The target was 2-amino-4-hydroxy-6-hydroxymethyldihydropteridine pyrophosphokinase from Oceanospirillales: MTQYALLGLGSNVDPEQHIAAMVSALSERFGQLWISSVTRTHPVGVENADDFLNVVVGIQTSMNGRELKAWTKQQEKLLGRDHANPMEHRRACVADMDILALWNGKDSLVDASEFVNEPFFLPLADEALDLMGKEDAELVETFSASPVDDRVSLSLQDGSSFGLSPMQILR

The starting binder was a 64-residue miniprotein: MTKREIAKEQKAAAWPYFLQQLAGVRERLEATGGRGLEEAEAEKERHDESFFEQMREIDARARQ

Computed backbone of the complex, before any changes:
């Protein structure tokens, strides 16, 4: 049974390296990715926290929710997240890979405002859903309301770049 | 313009204002030397909720 998911990725510890590592792992495991722009945000309510990089990634998967959650937690652990220390994670987040949504390919797409619970993921989730709704990947003017200055270009190991605009990756 | 295109423009117009509200919370917290952390978290939560309410209203209008 084919399903689709949106994953919210975040890091504020060597974030360019860790975001790129998470995207690379997703590309190797799932092949086709729908990737939002990458944005830098300033954390609020956490003393002395560094800036985050955030991105939303769409995937196609045969995993159910339990399997996908286990896989994402393993990726976080491989990058150094200590799941036994949640308070330190709030201040120094090495790698977050959160499942924002998981749905069947026959289901109607829903608006990101129905399932996103972090404001910084909302415009990114909108971007990813727009990409996934366009089978031929027509690069029309995307949701560019986010300040362009806050977008970041990152590189994958094969030299390809992402982050300045939403895009598809196929391996 | 389609209703979806109008919704995208409305969200685009709201986003910089939301970011400015959060920047204000951060600046006030820094001015206290971190002493107002609990108040800053509460202020951030209020801004977050107001922002999500606005986004849901925009999307609802786009659906009719």
């Amino acid at each position: 049974m084919t399903q689709y998911a949106l994953l919210g990725l975040g890091s504020n510890v060597d974030p360019e390296q860790h975001i790129a590592a998470m995207v690379s792992a997703l590309s190797e495991r799932f092949g086709q990715l729908w990737i939002s722009s990458v944005t830098r945000t300033h954390p609020v309510g956490v003393e002395n926290a560094d800036d985050f990089l955030n991105v939303v990634v769409g995937i196609q998967t045969s995993m159910n929710g339990r399997e996908l959650k286990a896989w994402t937690k393993q990726q976080e652990k491989l990058l150094g997240r200590d799941h036994a220390n949640p308070m330190e994670h709030r201040r120094a987040c090495v790698a977050d890979m959160d499942i924002l949504a998981l749905w069947n390919g026959k289901d109607s797409l829903v608006d990101a405002s129905e399932f996103v619970n972090e404001p910084f993921f909302l415009p990114l989730a909108d971007e990813a859903l727009d990409l996934m709704g366009k089978e031929d990947a027509e690069l029309v003017e995307t949701f560019s309301a986010s300040p362009v200055d806050d977008r970041v270009s990152l590189s994958l190991q094969d030299g390809s770049s992402f982050g300045l605009s939403p895009m598809q990756i196929l391996r | 313009m389609t209703k979806r295109e109008i919704a995208k423009e409305q969200k685009a117009a709201a986003w910089p204002y939301f970011l400015q509200q959060l920047a204000g919370v951060r600046e006030r917290l820094e001015a206290t030397g971190g002493r107002g952390l609990e108040e800053a978290e509460a202020e951030k939560e209020r801004h977050d909720e107001s922002f999500f309410e606005q986004m849901r209203e925009i999307d609802a209008r786009a659906r009719q």

The site on the target centred on a nonpolar helical patch formed by Pro119, Phe120, Leu122 and Pro123. Around it lay a loop running from His42 to Gly45, a stretch from Phe143 to Pro147, and acidic residues including Asp111, Asp126 and Asp130. The binder laid two helices across this surface, with aromatic and aliphatic side chains over the patch and charged ones toward the edges. None of these binders was made or assayed, so all structures and effects on binding are predictions. Each mutant carried one change and was compared with the current lead, at first the starting design.

The first mutant changed Asp59 to His in the binder's second helix. The aspartate had hydrogen-bonded to the target's Ser113 while resting against the like-charged Asp111. The mutant ranked worse. Histidine removed the charge conflict and hydrogen-bonded to Asp111, but the Ser113 bond disappeared, and the binder's Trp15, Leu19 and Leu22 all lost touch with the target's Phe120. The larger side chain may have disturbed how the binder sat on the site.

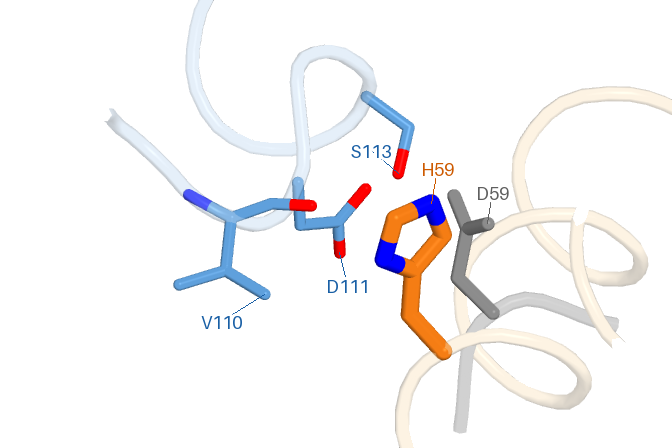
Asp59 to His near the target's Asp111 and Ser113, with the old side chain in gray, the new one in orange and target residues in blue. Only one of the repeated predictions is pictured each time, with dashes for its possible hydrogen bonds; the text goes by what most predictions agree on, which may be fewer bonds.

Also in the second helix, Met55, which lay against the target's Leu122, was changed to Gln. Predicted binding was greatly reduced, and no reliable bound arrangement emerged. Glutamine is close to methionine in length but ends in a polar amide, which was probably costly to bury against a leucine.

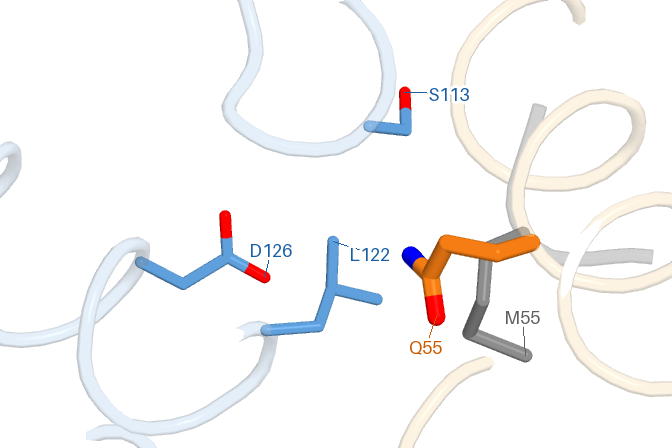
Met55 to Gln, overlaid on the lead's pose, with the target's Ser113, Leu122 and Asp126.

The change of Lys44 to Tyr replaced a second-helix side chain that rested on the target's Val44. This mutant was a much poorer predicted binder and could not be placed on the target with confidence. Lysine can drape its flexible hydrocarbon stem over a valine while keeping its charge in water, a fit that a broad, rigid ring may have been unable to copy.

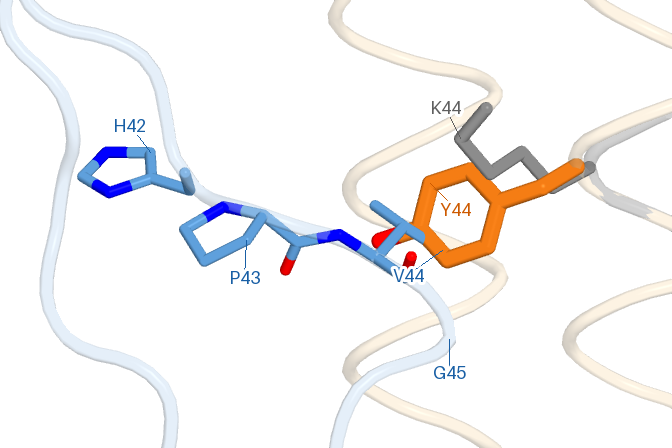
Lys44 to Tyr, superimposed on the lead's pose, beside target residues His42 to Gly45.

In the binder's first helix, Arg26 leaned on the target's His42, and the next mutant changed it to Leu. It ranked far worse, with no convincing binding mode. The contact with this loop may have depended on arginine's reach and charged, hydrogen-bonding tip, both of which leucine lacks.

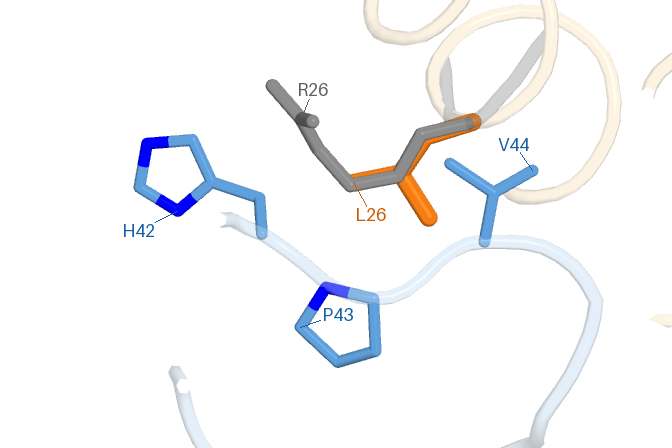
Arg26 to Leu, overlaid on the lead's pose, with the target's His42, Pro43 and Val44.

A turn farther along, Leu29 only grazed the target's Gly45. With Leu29 changed to Pro, predicted binding fell sharply and the binder's placement became uncertain. So light a contact could hardly explain the loss. More likely the leucine supported the binder's own fold, and proline, which cannot donate a backbone hydrogen bond, would also have strained the helix.

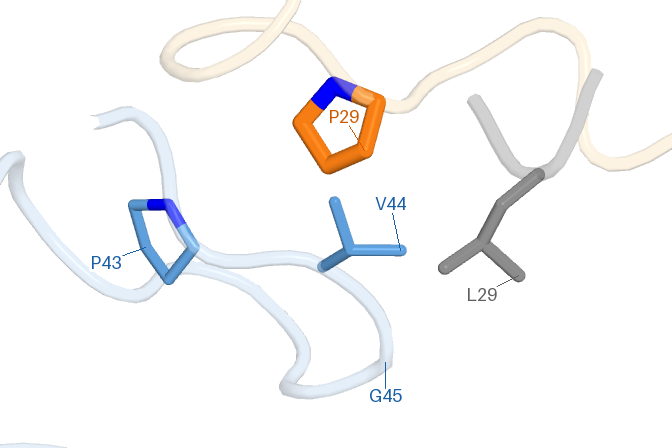
Leu29 to Pro, set on the lead's pose, near the target's Pro43, Val44 and Gly45.

Near the start of the first helix, Lys8 formed a salt bridge with the target's Asp130. Changing Lys8 to His left predicted binding essentially unchanged. The histidine hydrogen-bonded to the same aspartate, and the binder's Arg4 gained a salt bridge to it. Together they seem to have made up for the lysine, although the mutant was not adopted.

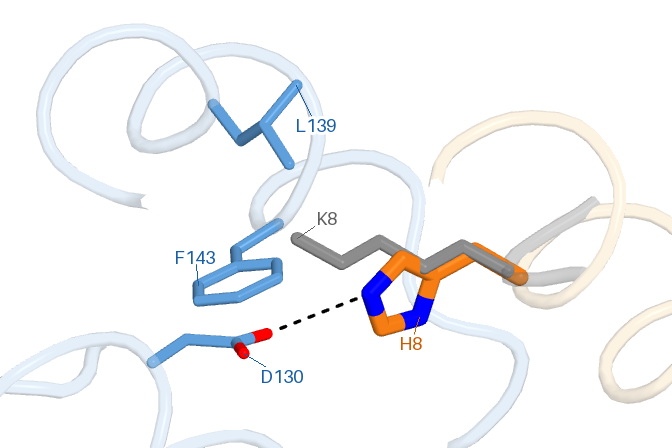
Lys8 to His, with the target's Asp130, Leu139 and Phe143.

Midway along that helix, Leu19, which touched the target's Phe120, was changed to Ile. The mutant ranked about level with the current lead. Isoleucine made no lasting contact with the target, which suggested that the leucine's share of the packing around Phe120 was dispensable.

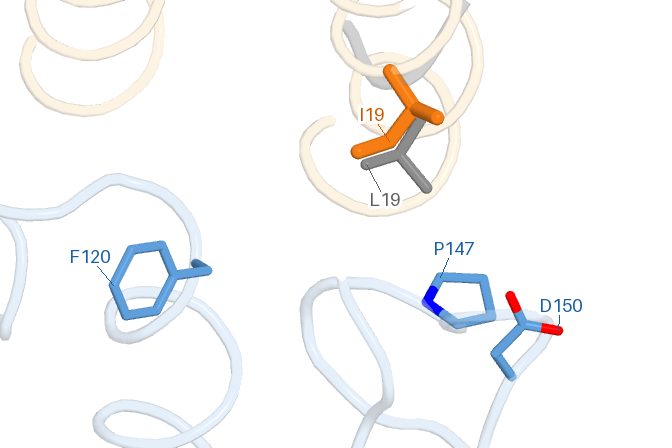
Leu19 to Ile, with the target's Phe120, Pro147 and Asp150.

Another mutant changed Lys8 to Pro, again replacing the binder's salt-bridge partner for Asp130 on the target. It was a far poorer predicted binder, for which no dependable complex was found. Unlike histidine, proline offered the aspartate no hydrogen bond, and it may also have bent or frayed this end of the helix.

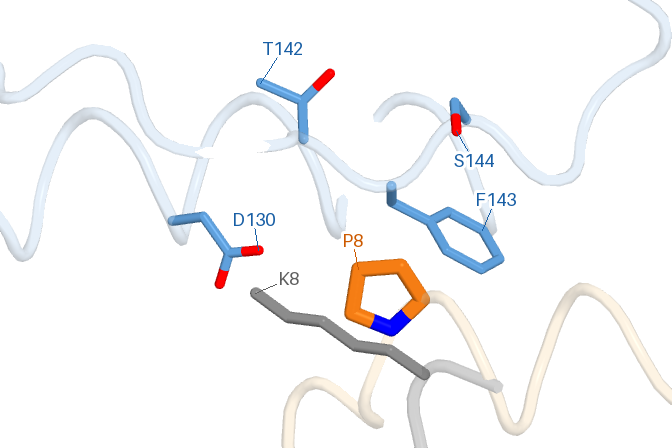
Lys8 to Pro, overlaid on the lead's pose, with the target's Asp130, Thr142, Phe143 and Ser144.

The change of Arg26 to Tyr put an aromatic ring at the binder position that met the target's His42. Predicted binding was severely reduced, and the binder found no well-defined seat. Since neither an aliphatic nor an aromatic replacement had served, the position appeared to need something particular to arginine, perhaps its combination of length, flexibility and charge.

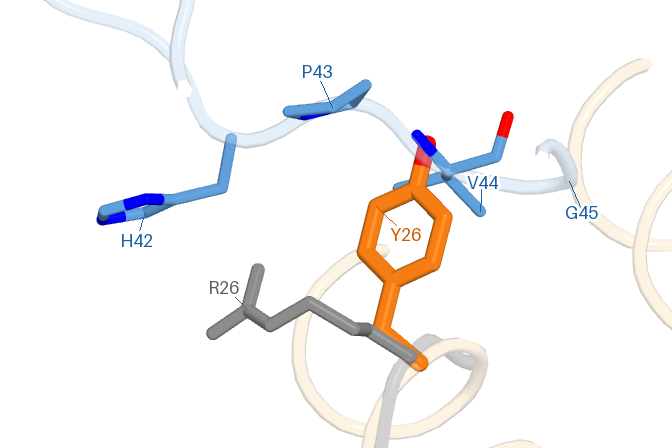
Arg26 to Tyr, superimposed on the lead's pose, beside target residues His42 to Gly45.

Phe52, in the binder's second helix, nestled against the target's Val116, Asn117, Glu118, Pro119 and Leu122. When Phe52 was changed to Glu, the design ranked far worse and gave no trustworthy bound structure. The likely cost was twofold: a large nonpolar ring was removed, and a negative charge was brought to a greasy surface next to the target's own Glu118.

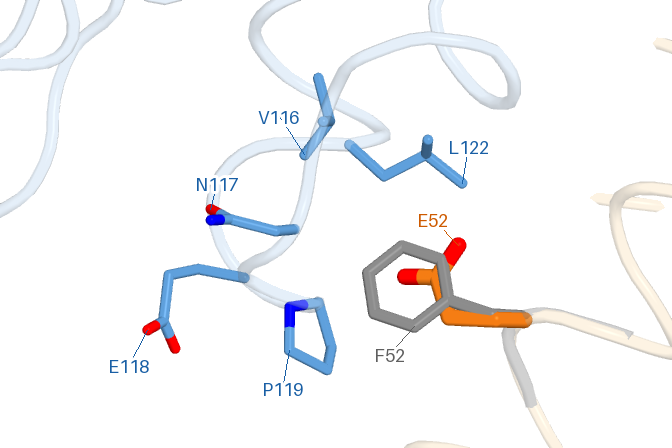
Phe52 to Glu, set on the lead's pose, with target residues Val116 to Pro119 and Leu122.

Leu29, the binder residue that just brushed the target's Gly45, was then changed to Arg. The result was a much poorer predicted binder whose position on the target was unresolved. Arginine is comfortable in helices, so backbone strain could not account for both results here. The leucine itself seemed to matter, possibly as nonpolar packing near the turn between the binder's helices.

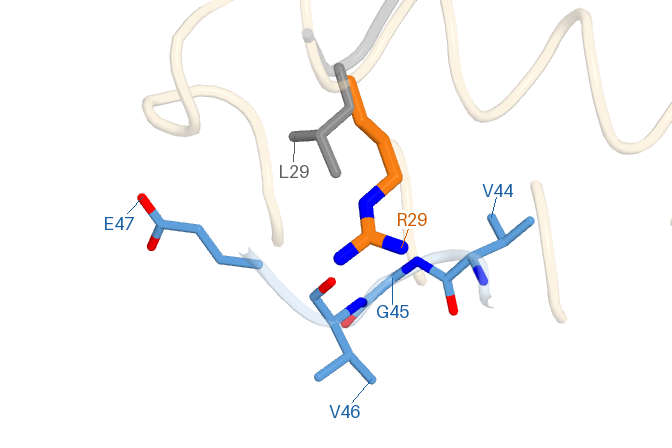
Leu29 to Arg, overlaid on the lead's pose, near target residues Val44 to Glu47.

Changing Leu19 to Met offered a more flexible side chain where the binder's leucine met the target's Phe120. Predicted binding stayed about the same. Like isoleucine, methionine kept no consistent hold on the target, while the binder's Arg26 picked up a salt bridge with the target's Asp51. Position 19 apparently tolerated nonpolar residues of this size without profiting from either.

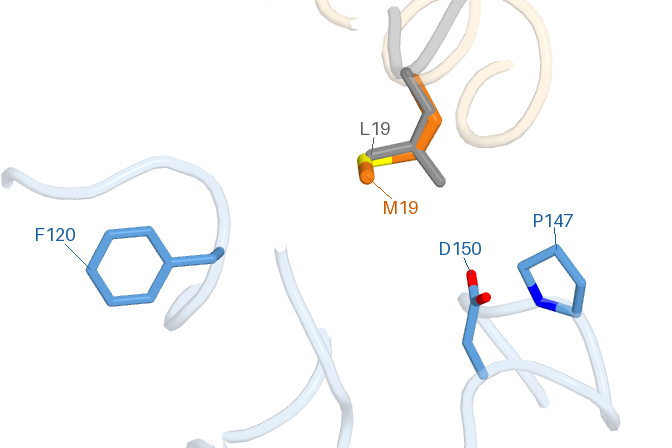
Leu19 to Met, with the target's Phe120, Pro147 and Asp150.

Early in the second helix, Leu37 lay on the target's Gly45. The mutant with Leu37 changed to Val ranked about the same as the current lead. The shorter valine no longer reached the target reliably, and the binder's Leu19 and Leu22 slipped away from Phe120. These leucine contacts therefore seemed to contribute little on their own.

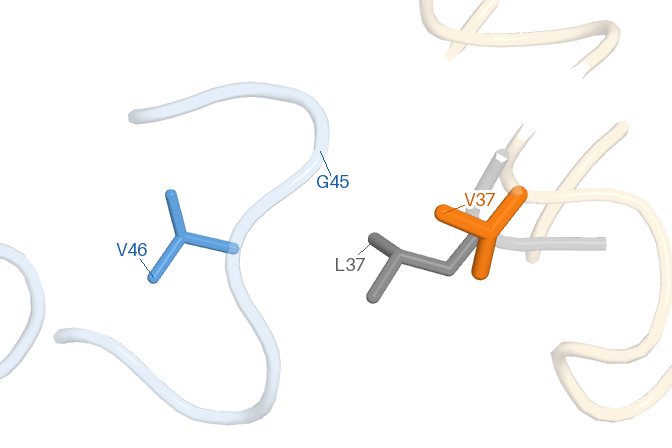
Leu37 to Val, with the target's Gly45 and Val46.

At the binder's amino-terminal end, Arg4 made only glancing contact with the target's Asp111. After the change of Arg4 to Met, predicted binding was greatly reduced. Methionine found no regular partner, the binder shifted, and its Leu19 and Leu22 left the target's Phe120. These contacts did not explain so large an effect, though the arginine's charge may have helped orient the binder on an acidic surface.

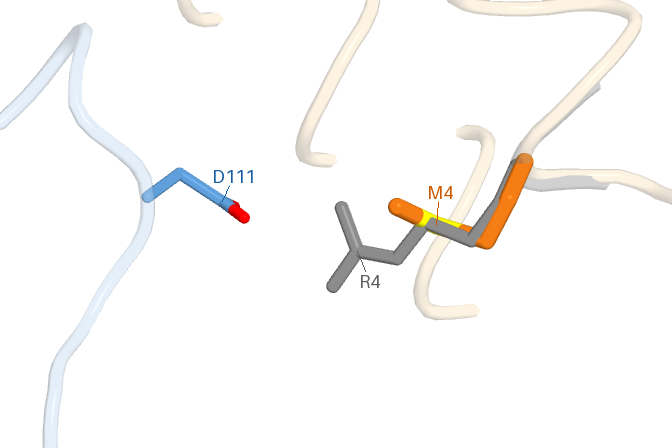
Arg4 to Met, with the target's Asp111.

Pro16 sat within the binder's first helix and had no persistent contact with the target. The mutant that changed Pro16 to Arg ranked far better and became the current lead. The arginine formed a salt bridge with the target's Asp149. Elsewhere, the binder's Arg4 paired with Asp130 and its Phe18 gained contact with Phe120, while Leu19 lost its own. The gain could have come from the added charge pairing, from a more regular helix without the proline, or from both.

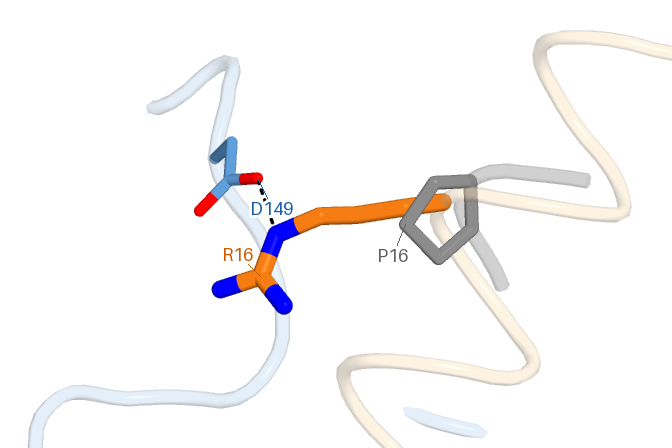
Pro16 to Arg, with the target's Asp149.

With Arg16 in place, the neighbouring Trp15 was changed to Tyr. In the current lead, the tryptophan had rested on the target's Phe120, Pro123 and Pro147. Predicted binding was improved, and this mutant took over as the lead, carrying both changes forward. Tyrosine kept those contacts and added the target's Ala145 and Ser146. Its smaller ring probably fitted more closely against this loop while preserving an aromatic face for the prolines.

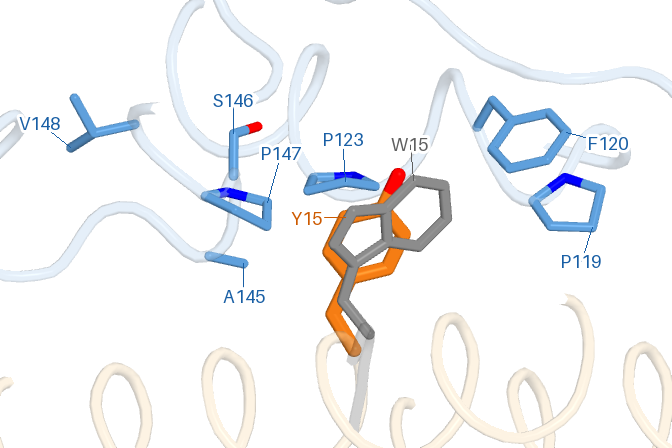
Trp15 to Tyr, with the target's Pro119, Phe120, Pro123 and Ala145 to Val148.

The change of Glu53 to Arg reversed the charge of a second-helix residue that did not regularly touch the target. Predicted binding was practically unchanged, and the current lead was kept. The arginine found no partner either, suggesting that extra positive charge was of little use when it lay away from the target's acidic groups.

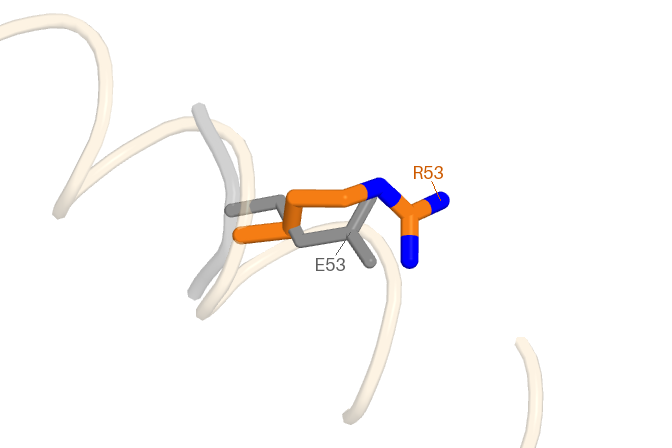
Glu53 to Arg, with no target residue close enough to be drawn.

Binder Asp59, still hydrogen-bonded to the target's Ser113 and close to the like-charged Asp111, was changed to Arg. The mutant was a poorer predicted binder. Locally the chemistry looked attractive, since arginine kept the Ser113 bond and formed a salt bridge with the target's Glu114. The binder moved, however, gaining a bridge from its Glu41 to the target's Arg90 but losing the bridge from Lys8 to Asp130 and the contacts of Arg16 with Pro147 and Leu22 with Phe120. As with histidine, a larger residue here seemed to relieve repulsion at the expense of the overall fit.

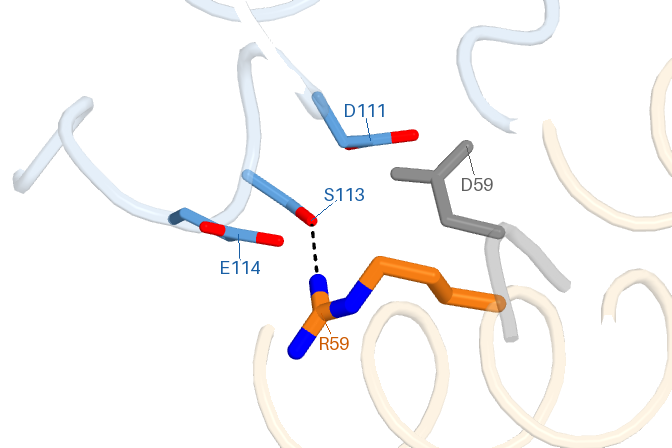
Asp59 to Arg, with the target's Asp111, Ser113 and Glu114.

In the first helix, Phe18 covered the target's Pro119 and Phe120. Changing Phe18 to Val produced a design that ranked far worse. Valine touched only Pro119, and the binder settled into a different position, forming some new contacts but losing the salt bridges from its Arg4 and Lys8 to the target's Asp130. The small, branched side chain probably left a gap over the nonpolar patch, and its weaker preference for helices may have added to the cost.

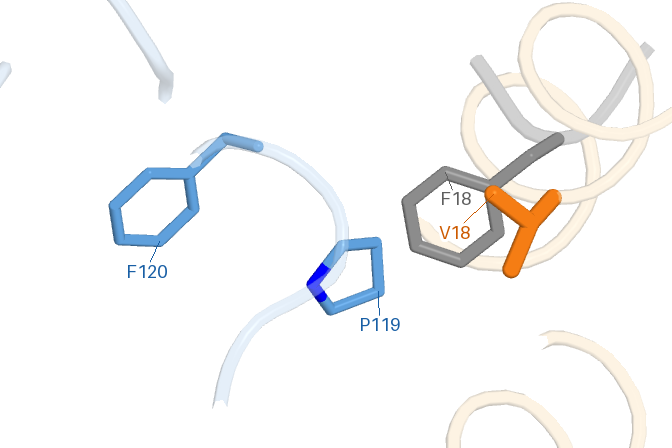
Phe18 to Val, with the target's Pro119 and Phe120.

The best design overall combined Pro16 to Arg with Trp15 to Tyr. It ranked far better than the starting binder, and its interface was predicted with confidence. In its modelled complex, the binder's Arg16 lay against the target's Pro147 without a steady bridge to Asp149, so that bridge may not have been the main source of the gain.

Its sequence was: MTKREIAKEQKAAAYRYFLQQLAGVRERLEATGGRGLEEAEAEKERHDESFFEQMREIDARARQ

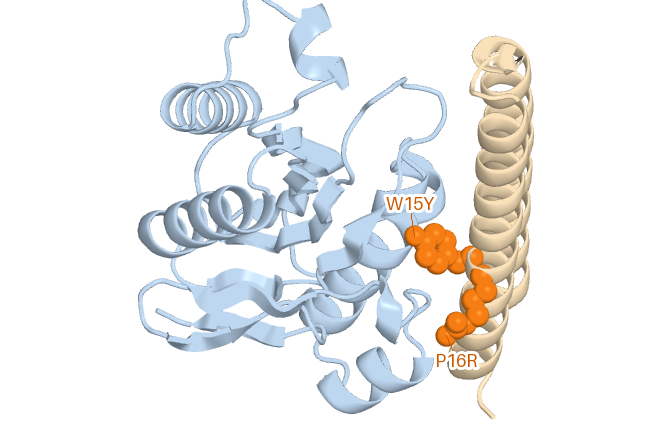
The whole final complex, with the target in pale blue, the binder in pale orange and the side chains that differ from the start as orange spheres.

For this target, the predictions favored well-fitted nonpolar cover over Pro119, Phe120, Leu122 and Pro123. On the binder, that meant phenylalanines at 18 and 52, methionine at 55, and tyrosine in preference to tryptophan at 15, where the ring also met the target's Ala145 to Pro147. At the acidic edge they favored Arg4 and a lysine or histidine at 8 facing Asp130, alongside the untested pairings of Lys11 with Asp126 and Arg63 with Asp111. Arginine was preferred to proline at 16, the long, flexible Arg26 and Lys44 suited the target's loop around His42 and Val44, and the compact Asp59 was favored despite its like-charged neighbour.

Binder positions 19, 37 and 53 tolerated the changes tried. The predictions argued against proline within the first helix, against smaller or polar replacements over the nonpolar patch, against rings at 26 and 44, and against replacing Leu29 merely because it made so little contact with the target.